# Refining a nanobody against a glutaredoxin family protein

The binder covers an exposed β-strand, the end of a neighbouring helix and the loop that joins them on a glutaredoxin family protein from an Acidobacteriota bacterium.

Target sequence: MVMTITIYSRPGCHLCDEMKAVVTRTLERAGGDVRVEEVDISTDRDLEARYGLEIPVLLVSGRKVAKYRISEQELLRVIDQPQ

Starting nanobody: QVQLVESGGGLVQAGDSLRVSCAGSGFIFEEAILGWFRQAPGKEREFVASIEDEDDINYADSVRGRFTISRDNAESMMYLQMNSLKPEDTAVYYCAALIFRPVGPNRRVYEYYWGQGTQVTVSS

Folding the sequences together gives this model.
Amino acid sequence: MVMTITIYSRPGCHLCDEMKAVVTRTLERAGGDVRVEEVDISTDRDLEARYGLEIPVLLVSGRKVAKYRISEQELLRVIDQPQ
Amino acid sequence: QVQLVESGGGLVQAGDSLRVSCAGSGFIFEEAILGWFRQAPGKEREFVASIEDEDDINYADSVRGRFTISRDNAESMMYLQMNSLKPEDTAVYYCAALIFRPVGPNRRVYEYYWGQGTQVTVSS
Repeated sequence: MVMTITIYSRPGCHLCDEMKAVVTRTLERAGGDVRVEEVDISTDRDLEARYGLEIPVLLVSGRKVAKYRISEQELLRVIDQPQ
Repeated sequence: QVQLVESGGGLVQAGDSLRVSCAGSGFIFEEAILGWFRQAPGKEREFVASIEDEDDINYADSVRGRFTISRDNAESMMYLQMNSLKPEDTAVYYCAALIFRPVGPNRRVYEYYWGQGTQVTVSS
């Protein structure tokens, strides 16, 4: 059972860099049942239309769980799964 | 293909030191965040230590001050020096690498890769 975390971001985005750091630190401790996909939306018209005013956007298994910021504690809680 | 191979495990007495090693291949070693995890019988795998670079090293509370993680990027090796070993440290120790892989011009994926583990047994 592999959980996918998706980060929608844009180059030069300070909040995006911060969210990526939070996600990375969480992964370092979580032990590898999680995969992270980072997507640059600046070259995708549909993603820019859907998420461009909300970036960074964090999705877990396709579900939006945060925009702009998330704490490590909140992310660990969202990732917490049986098994 | 990514490979991580642990070595250096064994049977030691409480209070002894032991160094375990991990050799990596099939990826750009210096770009990976590296770590050690361990699993005792009947327990879930738990975090031990991680290293991104010399200024970004993390330890589990249970090993802080006793274990030291390090890496040698030139030799594609990571190490865990374990001092003042306790019976509670008995476990299979796994090398892990968090690796970034571009999967398209605007898309990157990062995920853990694991070694097969090396047994460390600490007798009282």

Numbering is sequential along each chain and follows no antibody scheme. All structures and effects on binding are computed, not measured.

At the start, the binder's third complementarity-determining region (CDR3) runs alongside the target strand, making backbone hydrogen bonds to Val36, Glu38 and Asp40. Each variant is built on and compared with the best design so far, called the baseline. Its replacements are carried forward only if it becomes the new baseline.

## 1. Arg107 to Lys

Arg107, in CDR3, packs against target Glu37 and Val39 and forms a salt bridge with Glu37. With lysine, predicted binding is on par with the baseline, which stays. Lys107 keeps the salt bridge and the Val39 contact, although binder Trp114 loses touch with target Gly32. Either long, positive side chain appears to serve here.

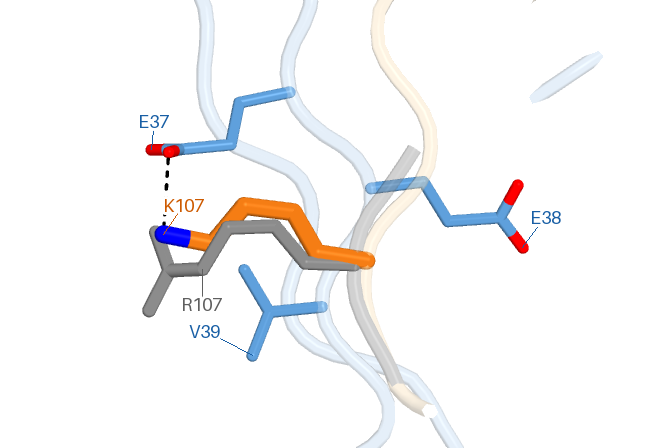
Arg107 to Lys near target Glu37, Glu38 and Val39, with the old side chain gray, the new one orange and target residues blue. These views use one predicted model apiece and draw its polar contacts as dashes; the description keeps to bonds found in a majority of the models.

## 2. Glu111 to Thr

Glu111, also in CDR3, lies against target Arg35. The threonine variant is predicted to bind more loosely and is set aside. It yields no reliable pose, so its contacts cannot be read, but losing a negative charge beside the arginine is a plausible cause.

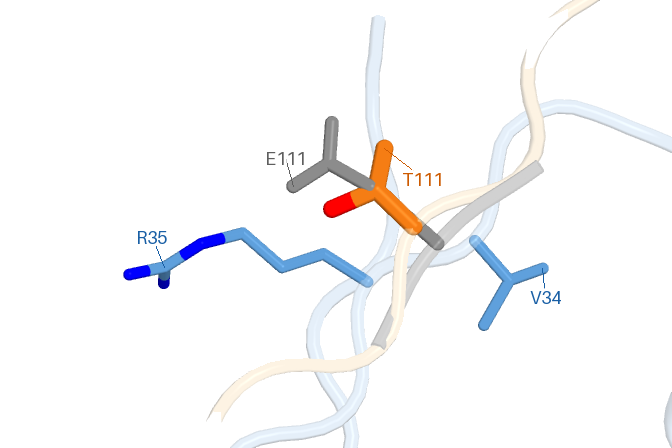
Glu111 to Thr near target Val34 and Arg35.

## 3. Phe100 to Arg

Phe100, in CDR3, makes no persistent contact with the target. The predicted outcome of placing arginine here is a gain, and this variant becomes the baseline. Arg100 has no steady partner either, and binder Tyr112 loses its packing against target Gly32. The contacts do not explain the improvement.

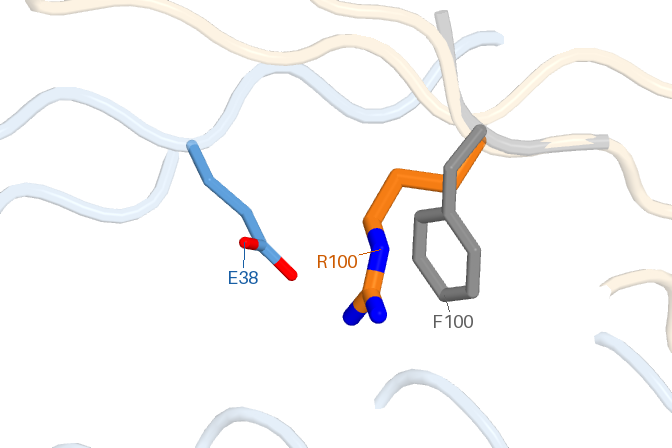
Phe100 to Arg, shown with target Glu38.

## 4. Tyr112 to Phe

Tyr112, in CDR3, packs against target Leu27 and Gly31 and hydrogen-bonds to the backbone of Leu27 and Glu28. With phenylalanine, the binder is expected to bind about as well as before, so tyrosine stays. The hydrogen bonds disappear while the packing remains, suggesting that the ring matters more than its hydroxyl.

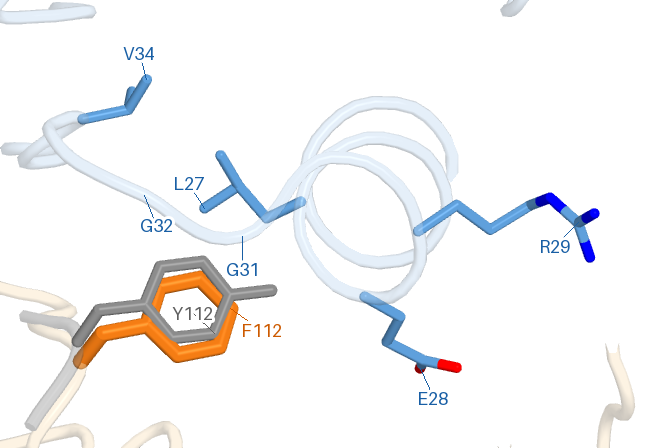
Tyr112 to Phe among target Leu27, Glu28, Gly31 and Gly32.

## 5. Tyr110 to Thr and Glu111 to Asp

Tyr110, in CDR3, pairs its backbone with target Val36, packs against Val36 and Glu38, and hydrogen-bonds to Glu38. Its neighbour Glu111 rests on target Arg35. Predicted binding is far tighter, and both replacements enter the baseline.

Thr110 keeps only the backbone pairing, while Asp111 adds a salt bridge with Arg35. The pose shifts: binder Tyr112 gains a backbone hydrogen bond with target Val34, and framework Glu44 forms a salt bridge with target Arg29. Binder Phe37 and Phe47 lose contacts around the helix end, and binder Arg101 approaches the like-charged Arg35. Longer strand pairing and the new salt bridges probably outweigh these costs, though neither replacement can be credited alone.

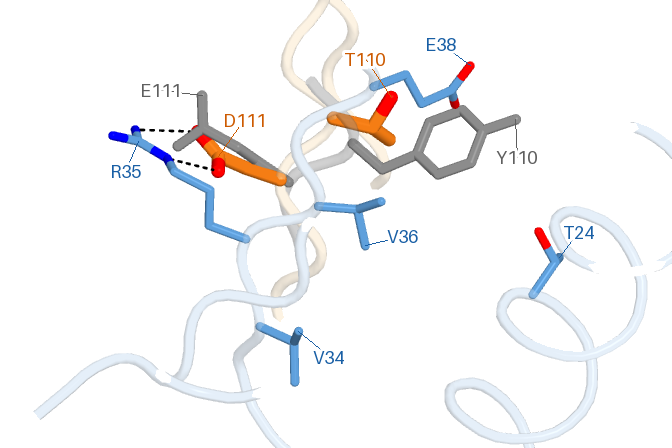
Tyr110 to Thr and Glu111 to Asp near target Arg35, Val36 and Glu38.

## 6. Asn106 to Ser

Asn106, in CDR3, pairs its backbone with target Asp40, packs against it and hydrogen-bonds to Thr43. The serine variant is predicted to be indistinguishable from the baseline and is not kept. Only the backbone bond survives, and binder Arg108 loses a salt bridge with target Glu38. The asparagine side chain seems to contribute little.

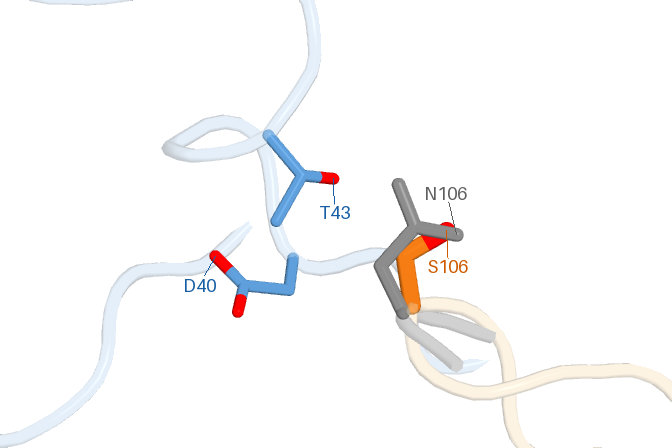
Asn106 to Ser beside target Asp40 and Thr43.

## 7. Arg108 to Ser and Tyr113 to Ile

In CDR3, Arg108 holds target Glu38 through both a backbone hydrogen bond and a salt bridge, while Tyr113 packs against target Asp33. The computed outcome is a wash, leaving the baseline unchanged. Ser108 retains the backbone bond, Ile113 only grazes Asp33, and binder Tyr112 gains a hydrogen bond to target Thr24. Neither original side chain looks essential, although opposing effects could cancel.

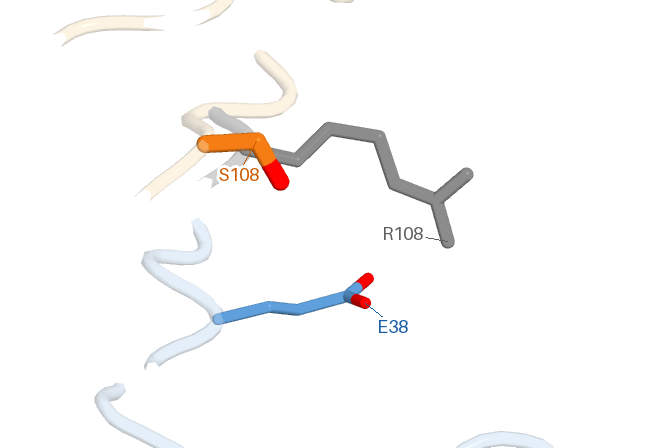
Arg108 to Ser beside target Glu38.

## 8. Arg108 to Asn

Here only Arg108, the partner of target Glu38, changes. The binder is again expected to bind about as well as before, and the replacement is dropped. Asn108 preserves the backbone bond without the salt bridge, which suggests that this charge pair adds little net benefit.

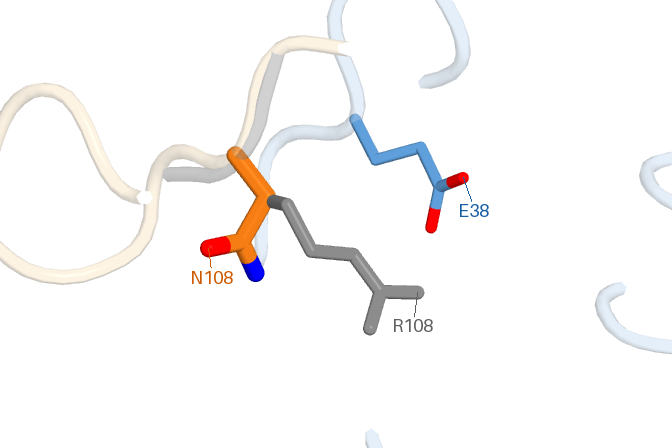
Arg108 to Asn beside target Glu38.

## 9. Thr110 to Tyr and Asp111 to Ile

Thr110 pairs its backbone with target Val36, and Asp111 forms the salt bridge with target Arg35. Predicted binding is far looser, so the baseline stands.

Tyr110 keeps the backbone bond and touches target Leu27, Val36 and Glu38, but Ile111 finds no lasting partner. The pose shifts, restoring binder Phe47 to the helix while separating binder Glu44 from target Arg29 and binder Val109 from target Arg35. Losing the acid at 111 is a likely cause, though the tyrosine may share responsibility.

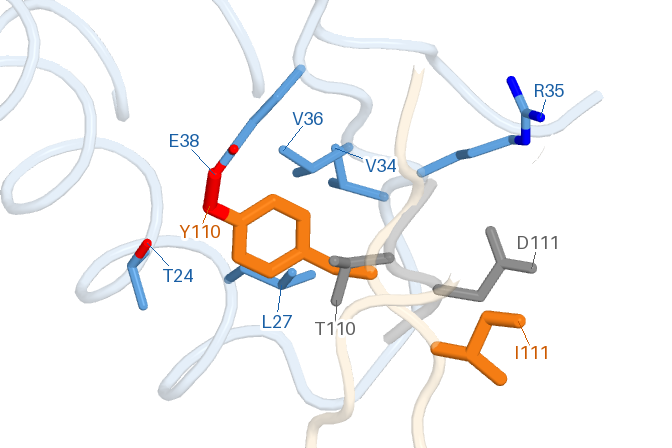
Thr110 to Tyr and Asp111 to Ile near target Leu27, Arg35, Val36 and Glu38.

## 10. Arg100 to Phe and Thr110 to Lys

Arg100 has no regular target contact, and Thr110 contributes its backbone bond to target Val36. This variant is predicted to match the baseline and is not adopted. Phe100 makes no steady contact, while Lys110 keeps the backbone bond and adds a salt bridge with target Glu38. That bridge might offset the loss of Arg100, but the two effects cannot be separated.

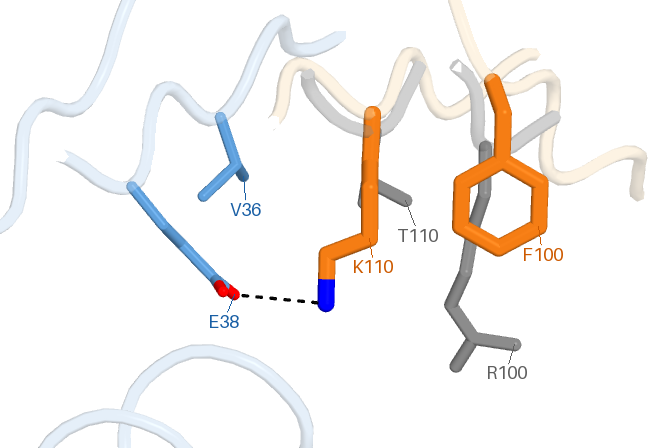
Arg100 to Phe and Thr110 to Lys, shown with target Val36 and Glu38.

## 11. Asp111 to Tyr and Tyr112 to Asp

Asp111 engages target Arg35, while Tyr112 packs against target Leu27 and Val36 and pairs its backbone with Val34. The predicted outcome is a large loss, and the swap is discarded.

The binder adopts a different pose, with Tyr111 against target Arg29 and hydrogen-bonded to the backbone of Glu28 and Arg29. Asp112 makes no stable contact. Neighbouring side chains in a strand point in opposite directions, so the swap probably leaves both the arginine and the hydrophobic patch without suitable partners.

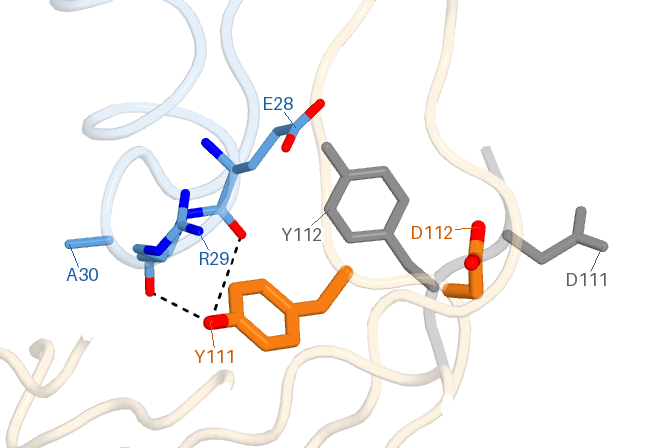
Asp111 to Tyr and Tyr112 to Asp near target Glu28, Arg29 and Ala30, with the old binder laid onto the new pose.

## 12. Asp111 to Trp

Asp111, which packs and forms a salt bridge with target Arg35, now changes alone. The binder is expected to bind far worse, and aspartate stays. The pose is different, with Trp111 against target Ile7, Lys20 and Val36. Threonine, isoleucine, tyrosine and tryptophan at 111 all accompany predicted losses, pointing to a need for negative charge, although bulk may also matter here.

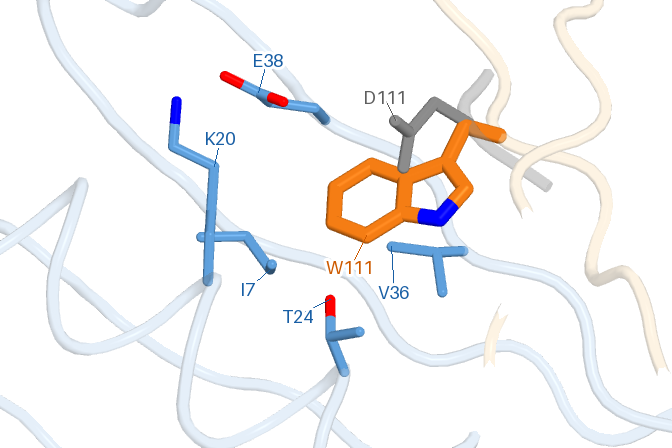
Asp111 to Trp near target Ile7, Lys20 and Val36, with the old binder laid onto the new pose.

## 13. Arg107 to Pro

Arg107 forms a salt bridge with target Glu37 and packs against Val39. With proline, predicted binding is looser, so arginine is retained. Pro107 still touches Val39, but the salt bridge is gone. Binder Asn106 also loses its backbone bond with target Asp40 and gains contact with Val39. Unlike lysine, proline removes the charge and constrains the backbone, and either could account for the loss.

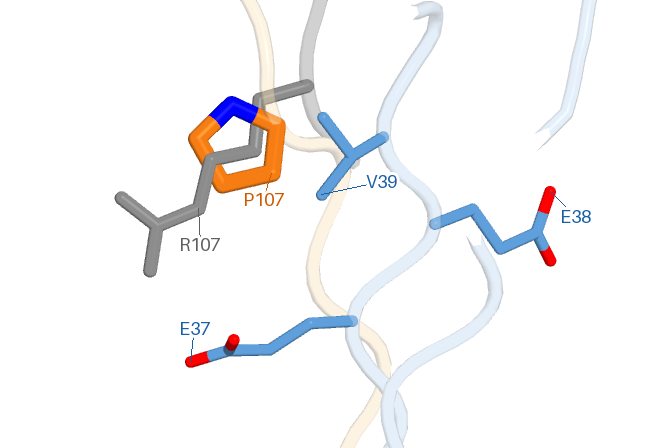
Arg107 to Pro near target Glu37, Glu38 and Val39.

## 14. Arg108 to Val

Arg108 makes its backbone bond and salt bridge with target Glu38. The valine variant is predicted to bind more tightly and becomes the baseline. Val108 keeps the backbone bond, and binder Arg100 takes over the salt bridge with Glu38.

Removing arginine is unlikely to be the whole explanation, since the serine and asparagine variants show no gain. Valine is β-branched and favors an extended backbone, so it may steady the paired strand while leaving room for Arg100.

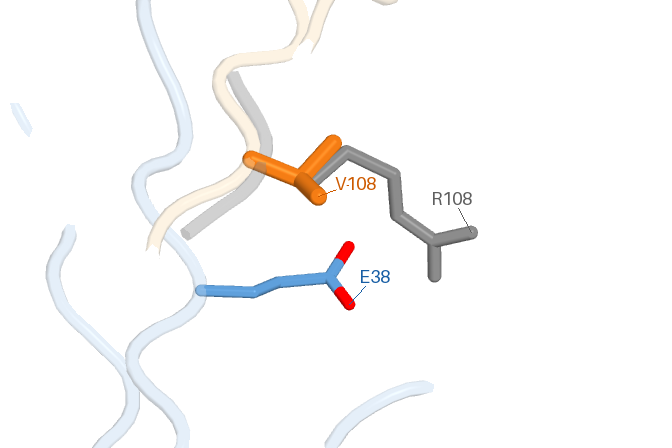
Arg108 to Val beside target Glu38.

## 15. Asp53 to Ser

Asp53, in CDR2, has no consistent contact with the target. The computed outcome for serine is no clear change, and aspartate stays. Ser53 likewise finds no partner, as suits a position away from the interface.

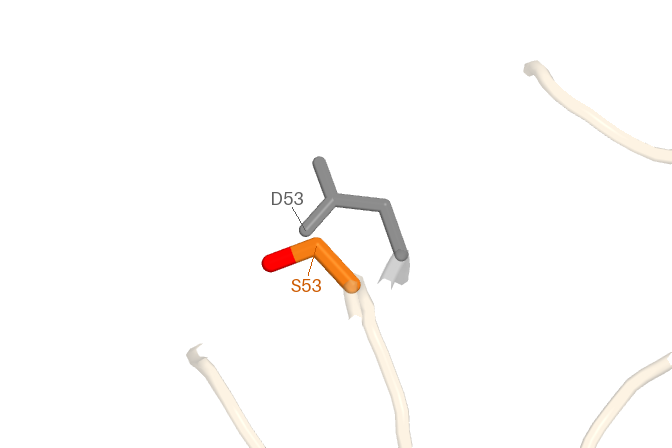
Asp53 to Ser, with no target residue close enough to be drawn.

## 16. Glu30 to Ser

Glu30, in CDR1, also lacks a steady target contact. With serine, the binder is expected to bind about as well as before, and the baseline is unchanged. Ser30 makes no lasting contact either, so this charge is probably too distant to matter.

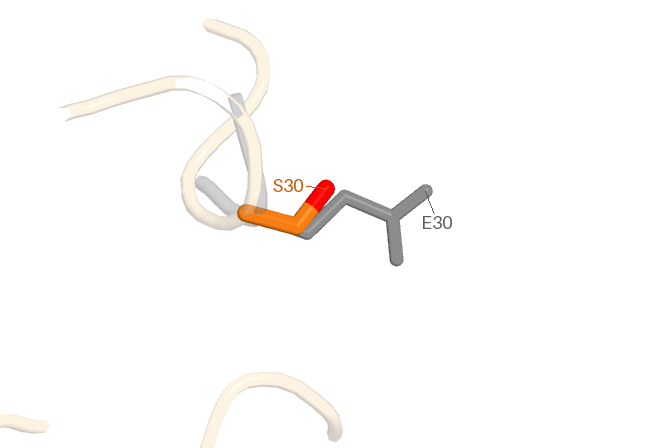
Glu30 to Ser, with no target residue near enough to be shown.

## What this target wants from a binder

The best design is variant 14, which carries Phe100 to Arg, Arg108 to Val, Tyr110 to Thr and Asp in place of Glu111. It is predicted to bind far better than the starting nanobody, with a confidently modelled interface.

Final nanobody: QVQLVESGGGLVQAGDSLRVSCAGSGFIFEEAILGWFRQAPGKEREFVASIEDEDDINYADSVRGRFTISRDNAESMMYLQMNSLKPEDTAVYYCAALIRRPVGPNRVVTDYYWGQGTQVTVSS

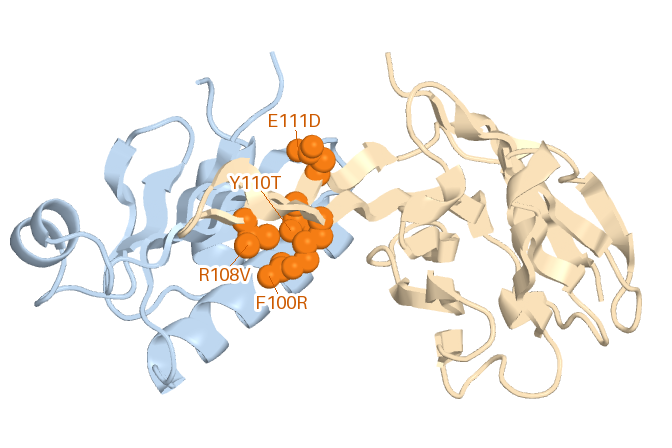
The final complex, with the target pale blue, the binder pale orange and side chains that differ from the start as orange spheres.

The predictions favor a CDR3 that extends the target's β-sheet, with the backbones of binder positions 106, 108, 110 and 112 paired to target Asp40, Glu38, Val36 and Val34. Valine is the best residue tried at 108. Threonine at 110 does well together with aspartate at 111, while 106 tolerates a smaller side chain.

They also favor matching the strand's charges: aspartate at binder 111 for target Arg35, arginine or lysine at 107 for Glu37, and a positive residue within reach of Glu38, supplied here by Arg100. An aromatic ring at 112 suits target Leu27. In the final model, framework Phe37, Glu44, Arg45 and Trp114 cover the target's helix end and loop, though none is tested by replacement.

The changes to avoid, according to the predictions, are removing the acid at 111, swapping it with the aromatic residue at 112, and placing proline at 107.